# Fitting a nanobody to a bacterial metallopeptidase

How does one binder satisfy a surface that is greasy in one place, positively charged in another, and crowded with histidines and carboxylates in a third? Nonpolar groups favor burial, while charged ones give up water at a cost that a well-placed partner must repay. That is the problem posed by our target, a bacterial protein of the metallopeptidase family.

Target sequence: MEREEFDLIVEQCWNELPEEWKKELEEANISYEIIDLATNEIAAKAGTSPWNLLGLFSGVPKTVRHKGFEPMAFPDRITVFRLPIMSRVFDIENLRKTIKHVLYHEIGHYFGLSEDELRQAQGDPL

Starting nanobody: QVQLQESGGGSVQAGGSLTLSCAASGYTDNEKFIGWFRQAPGKENEGVAAIYRSDGSTTYADSVKGRFTISRDNAKDTVYLRMNSLKPEDTAIYYCASDHADEGSTRSKMYWGQGTQVTVSS

The predicted pose of the binder on its target:
């Protein structure tokens, strides 16, 4: 699948997020980005390898975020890794479900949810 | 530790048939799927077919539907890809792969075989 088509599907999945989530992410200046593959350094910090990392929240979780101005040089990001995701999907429906799970999971890290809490929250149908 | 070994690759003329085999060992309970991927020269890796562990359901890429059949022999821990009506565009290295979920995470462990060449000449 070409990069442009992948990017469009990610945008569609982002737009399907709950409106209150999108509003809060916008107010926190958190956006998403799409990268083909993580570097070895980034993946190692996430406890995995580049081909096993599908998504990542880079930034300060809400639970430890101070109110007010954030003078960070680098805005917080939710990263979607295209090549690892594409290596696990076989059709468009499977791709959309995978992207949605990645987005929900990484947004959950912004909200400060543990892996156990995310597992429980992601048990709902998409 | 999962290990995957492909066999059955080779050369065939367009319209021909081949069956690939993937012997799996080191099975884990958290397998999500086992299946086949392919990489043609100058192209990105693409999914071909898979069998999901949870319900035994199968999925296929649109480009192979009706021509390829994936099946599994659990007694032998072997997955097969029967490829019929082969076309030159099916020429690729075919990889057996399995994905093992790390529950509730966007981390998973994917295991790959070494690949087997399939060449379809016109």
């Amino acid at each position: 699948m070409e990069r442009e088509e992948f990017d469009l599907i990610v945008e569609q999945c982002w737009n399907e997020l709950p409106e209150e989530w999108k509003k809060e992410l916008e107010e926190a200046n958190i956006s998403y980005e799409i990268i083909d593959l993580a570097t070895n350094e980034i993946a190692a910090k996430a406890g995995t390898s580049p081909w096993n990392l599908l998504g990542l929240f880079s930034g300060v979780p809400k639970t430890v975020r101070h109110k007010g101005f954030e003078p960070m040089a680098f805005p917080d990001r939710i990263t979607v890794f295209r090549l690892p995701i594409m290596s696990r999907v076989f059709d468009i429906e499977n791709l959309r479900k995978t992207i949605k799970h990645v987005l929900y999971h990484e947004i959950g890290h912004y909200f400060g949810l543990s892996e156990d809490e995310l597992r429980q929250a992601q048990g709902d149908p998409l | 530790q999962v290990q995957l070994q492909e066999s059955g690759g080779g050369s065939v003329q367009a319209g021909g048939s081949l069956t690939l085999s993937c012997a799996a060992s080191g099975y884990t309970d958290n397998e999500k799927f086992i299946g086949w991927f392919r990489q043609a020269p100058g192209k990105e890796n693409e999914g071909v077919a898979a069998i999901y562990r949870s319900d035994g359901s199968t999925t296929y890429a649109d480009s192979v539907k009706g021509r390829f059949t994936i099946s599994r022999d659990n007694a032998k821990d072997t997955v097969y890809l029967r490829m019929n009506s082969l076309k030159p565009e099916d020429t690729a290295i075919y990889y057996c792969a399995s994905d093992h979920a790390d529950e509730g995470s966007t981390r998973s462990k994917m295991y790959w075989g070494q690949g087997t060449q399939v060449t379809v000449s016109s």

Residues are numbered sequentially along each chain, not by an antibody scheme. All structures here are modelled, and every verdict on binding is predicted from them, not measured.

At the outset, the nanobody's framework and its CDR1 and CDR2 loops gather around the target's F90, while CDR3 runs from the target's R88 to the helix bearing H105 and E106. Each step makes one change to the reference, the best design so far.

## Step 1: D99→E

The binder's D99, in CDR3, lies against the target's R88 and forms a salt bridge with it. Is the E99 variant a weaker or stronger partner for the target?

Prediction: Stronger, it appears. Glutamate keeps the bridge, while the binder's R107 gains another with the target's E115 and its W112 meets the target's S87. The extra methylene may let the loop settle without giving up its charge pair. This becomes the reference.

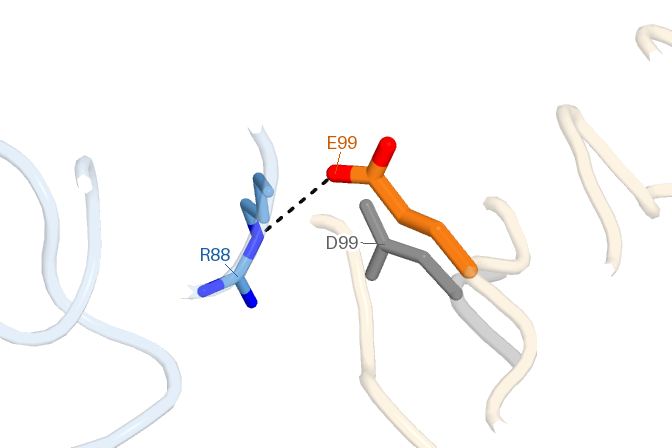
D99→E beside the target's R88, with the old side chain gray, the new one orange and target residues blue. Each close-up shows one of several predicted models, with close polar atoms joined by dashes; the description keeps to bonds found in a majority of the models.

## Step 2: T106→Y

In this reference, the binder's T106, in CDR3, only grazes the target's H105. Does tyrosine here weaken binding?

Prediction: Yes, it does. The ring reaches the target's V102 and H105, but the binder's R107 loses its bridge to E115. A rigid aromatic group probably makes room for itself at its neighbor's expense. T106 stays.

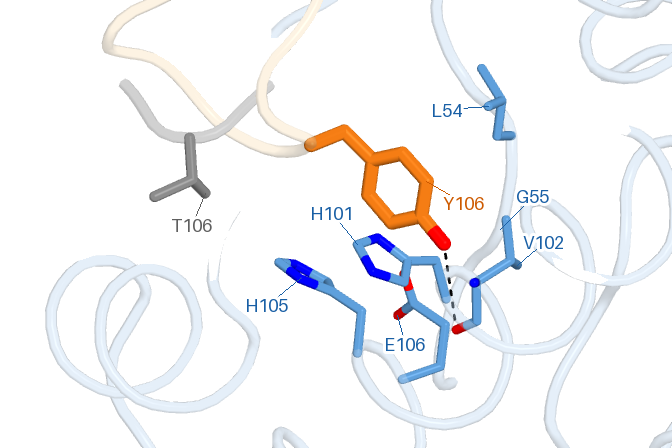
T106→Y near the target's V102, H105 and E106, with the old binder laid onto the new pose.

## Step 3: F33→L

The binder's F33, in CDR1, rests against the target's F90. With leucine in its place, would the binder hold the target more firmly?

Prediction: No, far less firmly. The model finds no dependable arrangement of the complex, so new contacts cannot be read. Leucine is still hydrophobic, which suggests that the size and flat face of phenylalanine matter. We keep F33.

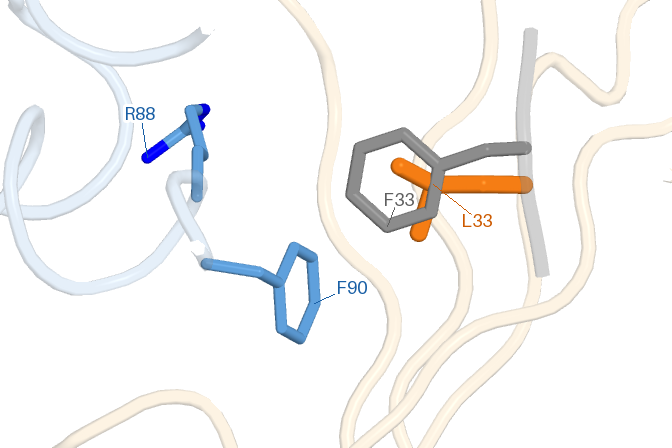
F33→L with the target's R88 and F90.

## Step 4: F33→K

Take the same binder ring, still against the target's F90. Is binding gained or reduced with lysine there?

Prediction: Greatly reduced, and the placement of the binder is again uncertain. Lysine removes the aromatic face, as leucine does, and its positive charge is probably unwelcome near the target's R88. The reference stands.

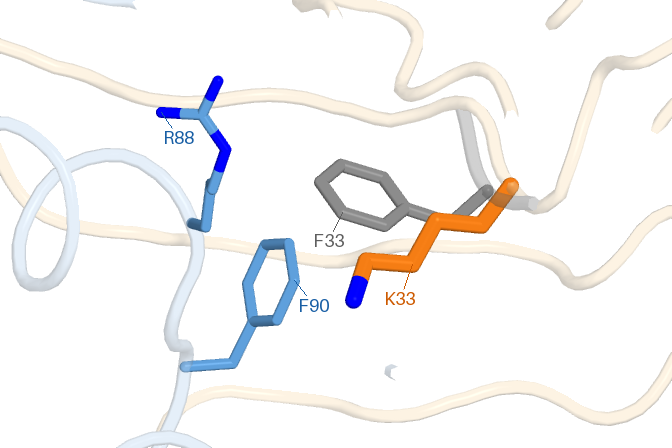
F33→K with the target's R88 and F90.

## Step 5: G104→D

The binder's G104, in CDR3, makes no consistent contact with the target. Which way, if any, does binding move with aspartate?

Prediction: Upward; binding improves. D104 hydrogen-bonds to the target's H105 and H109 and sits against H105 and E115. It also brings negative charge near the target's E106 and E115, and the binder loses both R107's bridge to E115 and M110's backbone bond to the target's N52. The histidine bonds seem to outweigh these costs. D104 joins the reference.

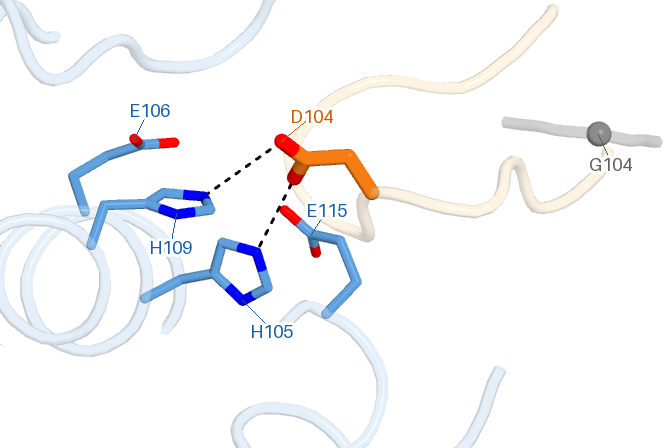
G104→D among the target's H105, E106, H109 and E115, with the old binder laid onto the new pose.

## Step 6: R107→I

The binder's R107, in CDR3, lies along the target's T48 and L53 and hydrogen-bonds to the backbone of A46. Does isoleucine make a weaker or stronger partner?

Prediction: Much weaker, it appears. Only the T48 contact survives. Arginine offers a long nonpolar stem and a hydrogen-bonding tip, and a short, branched hydrocarbon probably cannot stand in for both. R107 remains.

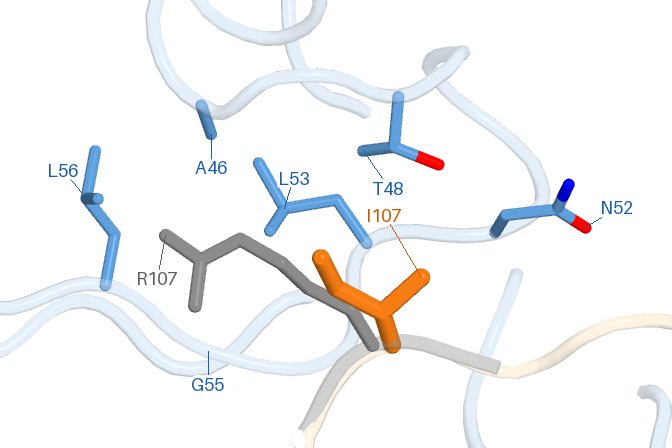
R107→I near the target's A46, T48, L53 and G55.

## Step 7: K32→Y

The binder's K32, in CDR1, touches L126, the target's last residue. Does tyrosine weaken binding?

Prediction: Yes, severely, and no trustworthy complex emerges. One peripheral contact hardly explains so large an effect. The ring might disturb the loop that presents the neighboring F33, but that is conjecture. We retain K32.

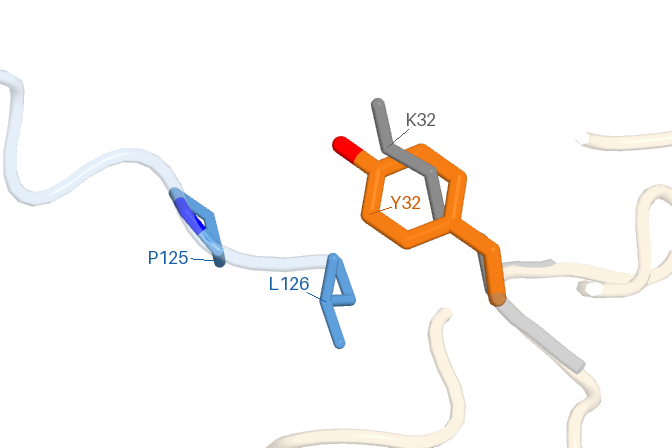
K32→Y near the target's P125 and L126, with the variant laid onto the earlier design's pose.

## Step 8: S105→D

The binder's S105, in CDR3, hydrogen-bonds to the target's H101 and H105. Would aspartate give a firmer hold?

Prediction: No, about as firm as before. D105 leans on H101 and forms a salt bridge with the target's R119, but the serine's bonds disappear, as does a backbone bond between the binder's S108 and the target's N52. Gains and losses seem to cancel, and the change is not adopted.

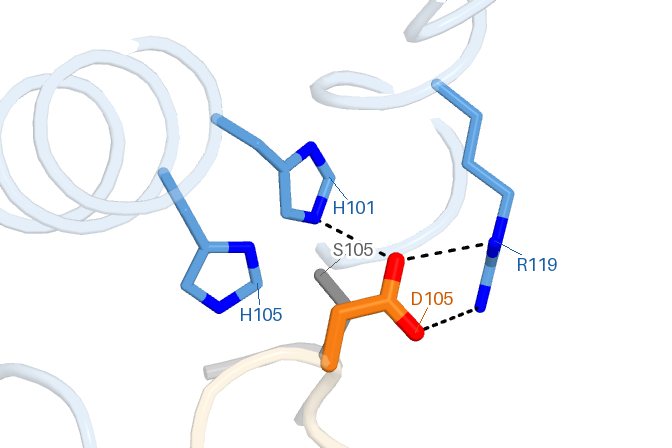
S105→D with the target's H101, H105 and R119.

## Step 9: Y52→N

The binder's Y52, in CDR2, just brushes the target's F90 and N94. Is binding gained or reduced with asparagine?

Prediction: Sharply reduced, with no reliable docking of the two proteins. Such light contacts do not account for this. Perhaps the ring supports the binder's own surface around F90, a job too big for asparagine. Y52 is kept.

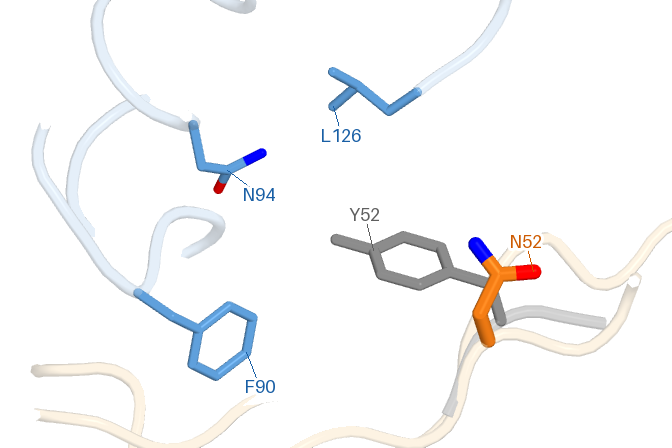
Y52→N near the target's F90, N94 and L126.

## Step 10: T59→V

The binder's T59, in CDR2, sits against the target's F90. Valine swaps its hydroxyl for a methyl group. In which direction, if any, does binding shift?

Prediction: Upward. V59 keeps the F90 contact, and the binder's Y52 gains a hydrogen bond to the target's N94, though its T106 no longer presses against the target's E106. A similar shape with a wholly nonpolar surface plausibly suits a phenyl ring better. V59 is carried forward.

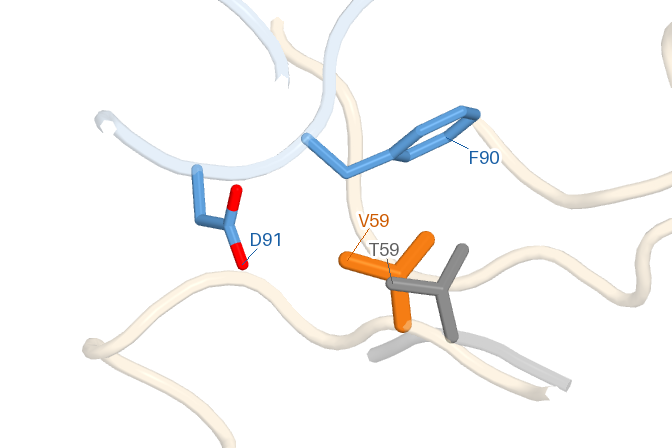
T59→V beside the target's F90 and D91.

## Step 11: T106→S

The binder's T106 now pairs backbone to backbone with the target's L54, touches V102 and H105, and hydrogen-bonds to E106. Is the serine variant a weaker or stronger partner?

Prediction: Apparently neither. Serine keeps both hydrogen bonds and the H105 contact. It gives up V102, and the binder's D104 loses its packing against the target's E115. Threonine's methyl group seems to contribute little, and the reference is unchanged.

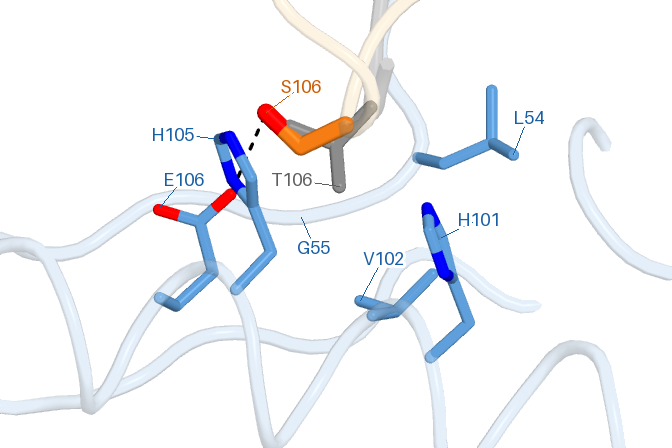
T106→S with the target's L54, V102, H105 and E106.

## Step 12: S105→P

The binder's S105 hydrogen-bonds to the target's H101 and H105 and rests on H101. Does proline, which has no hydroxyl, weaken binding?

Prediction: No, it strengthens it. P105 nestles against both histidines. The binder regains M110's backbone bond to the target's N52, while losing S108's bond to N52 and Y52's to N94. Proline may stiffen CDR3 in a useful shape, with ring contact compensating for the serine's hydrogen bonds. This is the new reference.

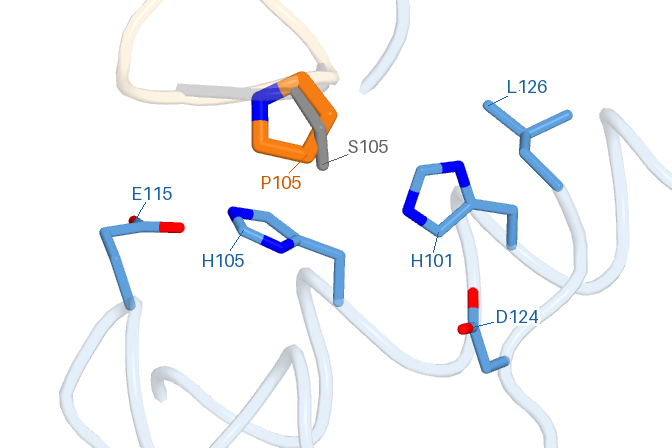
S105→P near the target's H101, H105 and L126.

## Step 13: M110→Q

The binder's M110, in CDR3, lies against the target's R88, and its backbone hydrogen-bonds to the target's N52. Would glutamine hold the target more firmly?

Prediction: No, less firmly. Q110 keeps the R88 contact and bonds to the backbone of the target's S87, and the binder's P105 reaches L126, but the N52 bond goes. The amide may cost more to pull out of water than its new bond repays. M110 stays.

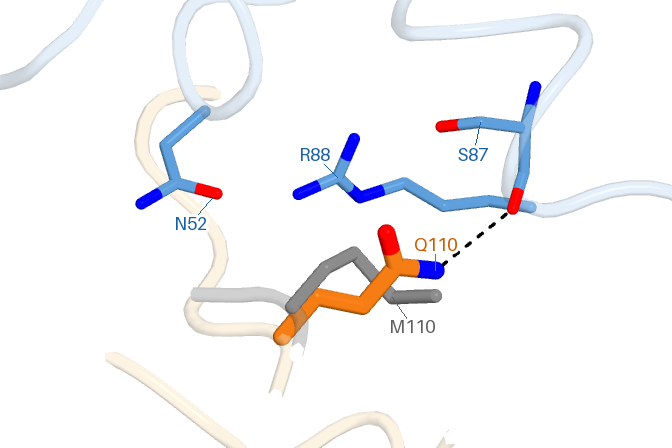
M110→Q with the target's N52, S87 and R88.

## Step 14: T106→Y

We return to tyrosine in a different reference, where the binder's T106 bonds to the target's L54 backbone and to E106, and touches V102 and H105. Is binding gained or reduced?

Prediction: Reduced, and by a lot. Y106 spreads across the target's H101, V102, H105 and L126, yet both hydrogen bonds vanish. The binder's D104 also loses its packing against H105, and P105 its contact with H101. The ring appears to pry the loop from its seat. We keep threonine.

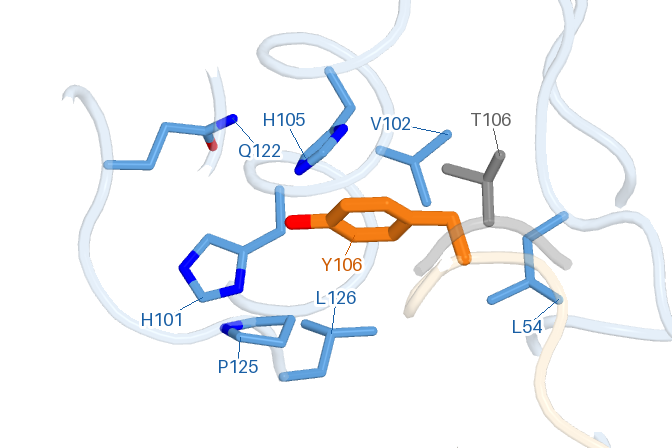
T106→Y among the target's L54, H101, V102, H105 and L126.

## Step 15: E99→Y

The binder's E99 lies along the target's R88 and pairs with its charge. Which way, if any, does tyrosine move binding?

Prediction: Steeply downward, and the model cannot settle on a convincing complex. An aromatic ring can stack on arginine, but this position probably needs the negative charge that aspartate and glutamate share, and may lack room for a ring. E99 remains.

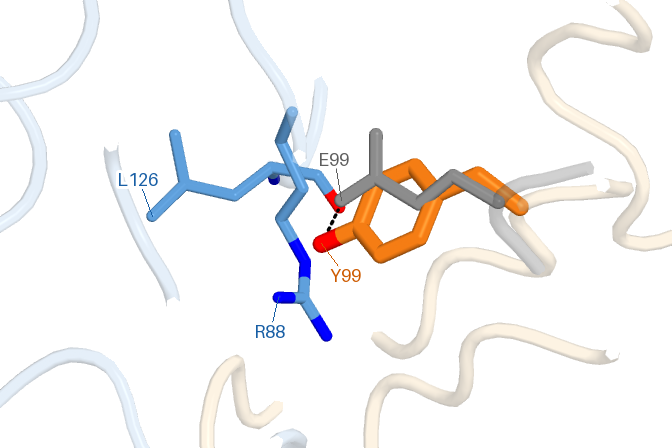
E99→Y with the target's R88 and L126.

## Step 16: D104→T

The binder's D104 touches and hydrogen-bonds to the target's H105, while lying near the like charges of E106 and E115. Is neutral threonine a weaker or stronger partner?

Prediction: Weaker, it appears. T104 contacts H105 and E115 but loses the hydrogen bond. The binder's Y52 and S108 recover their bonds to the target's N94 and N52, while M110 loses its own to N52. As in the comparison with glycine, bonding to histidine seems worth the nearby repulsion. D104 is retained.

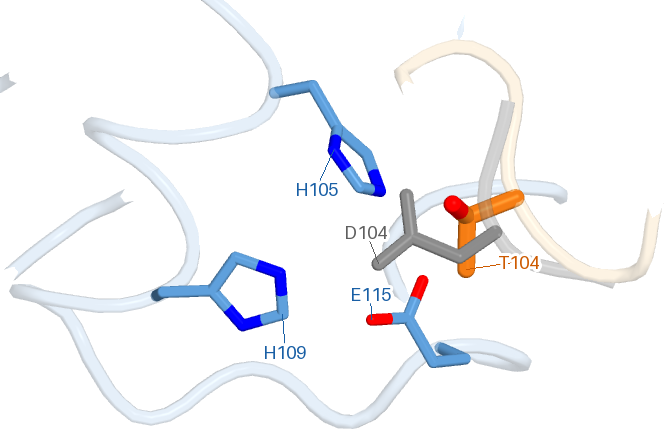
D104→T with the target's H105, H109 and E115.

## Step 17: T106→M

The binder's T106 still bonds to the target's L54 backbone and to E106, and rests against V102 and H105. Does methionine weaken binding?

Prediction: No, binding looks unaffected. M106 preserves the backbone pairing and contacts the target's L54, H101, V102 and H105. The bond to E106 goes, along with the binder's R107 bridge to E106 and D104's packing against H105, though D104 also escapes E106's charge. Unlike tyrosine, a flexible chain seems to fit while leaving the backbone paired. The reference stands.

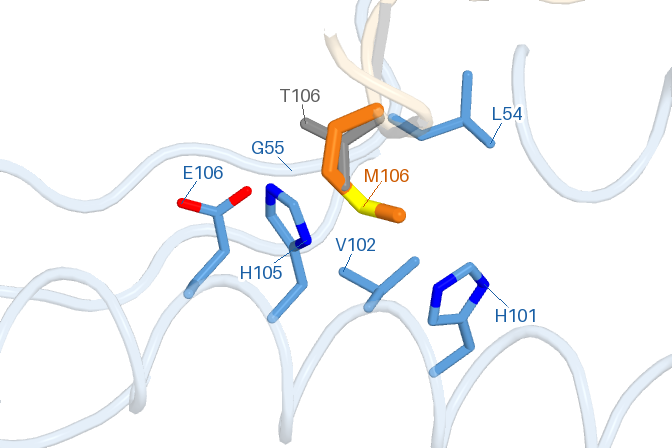
T106→M among the target's L54, H101, V102, H105 and E106.

## What this target asks of a binder

The best design is the reference from step 12, carrying T59→V, D99→E, G104→D and S105→P. It is predicted to bind far better than the starting nanobody, and its interface is modelled with confidence.

Final nanobody: QVQLQESGGGSVQAGGSLTLSCAASGYTDNEKFIGWFRQAPGKENEGVAAIYRSDGSTVYADSVKGRFTISRDNAKDTVYLRMNSLKPEDTAIYYCASEHADEDPTRSKMYWGQGTQVTVSS

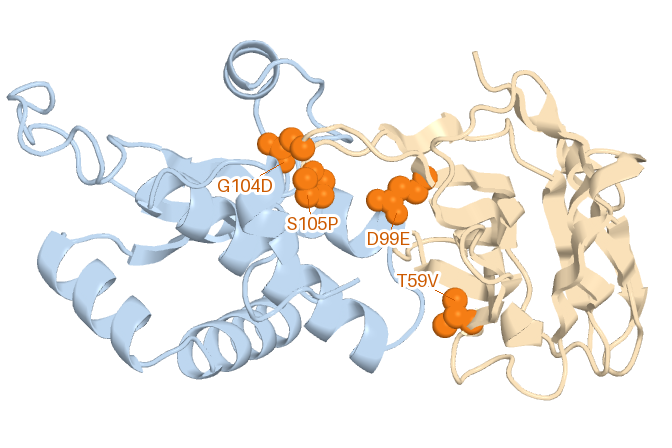
The final complex, with the target pale blue, the binder pale orange and the side chains that differ from the start as orange spheres.

Around the target's F90, the predictions favor a nonpolar cradle, with the binder's aromatic F33 and compact V59 alongside F37 and A50. At the target's R88, they favor a carboxylate at binder position 99, preferably glutamate, with methionine at 110. The binder's F37, A50, S108 and W112 also meet this region, and its E44 pairs with the target's R82, but none of these is varied, so their importance is untested.

Along the target's histidine-bearing helix, the predictions favor aspartate at binder position 104 to hydrogen-bond to H105, and proline at 105 against H101 and H105. Position 106 accepts threonine, serine or methionine, all of which keep the backbone paired with the target's L54. Position 107 is best left as arginine, which runs along the target's T48 and L53, bonds to the backbone of A46 and G55, and bridges to E106.

The predictions argue against tyrosine at binder positions 32, 99 and 106, against glutamine at 110, and against giving up the rings of F33 and Y52, the reach of R107 or the carboxylate of D104. Above all, they favor side chains that fit while leaving CDR3 seated over those that merely touch more of the target.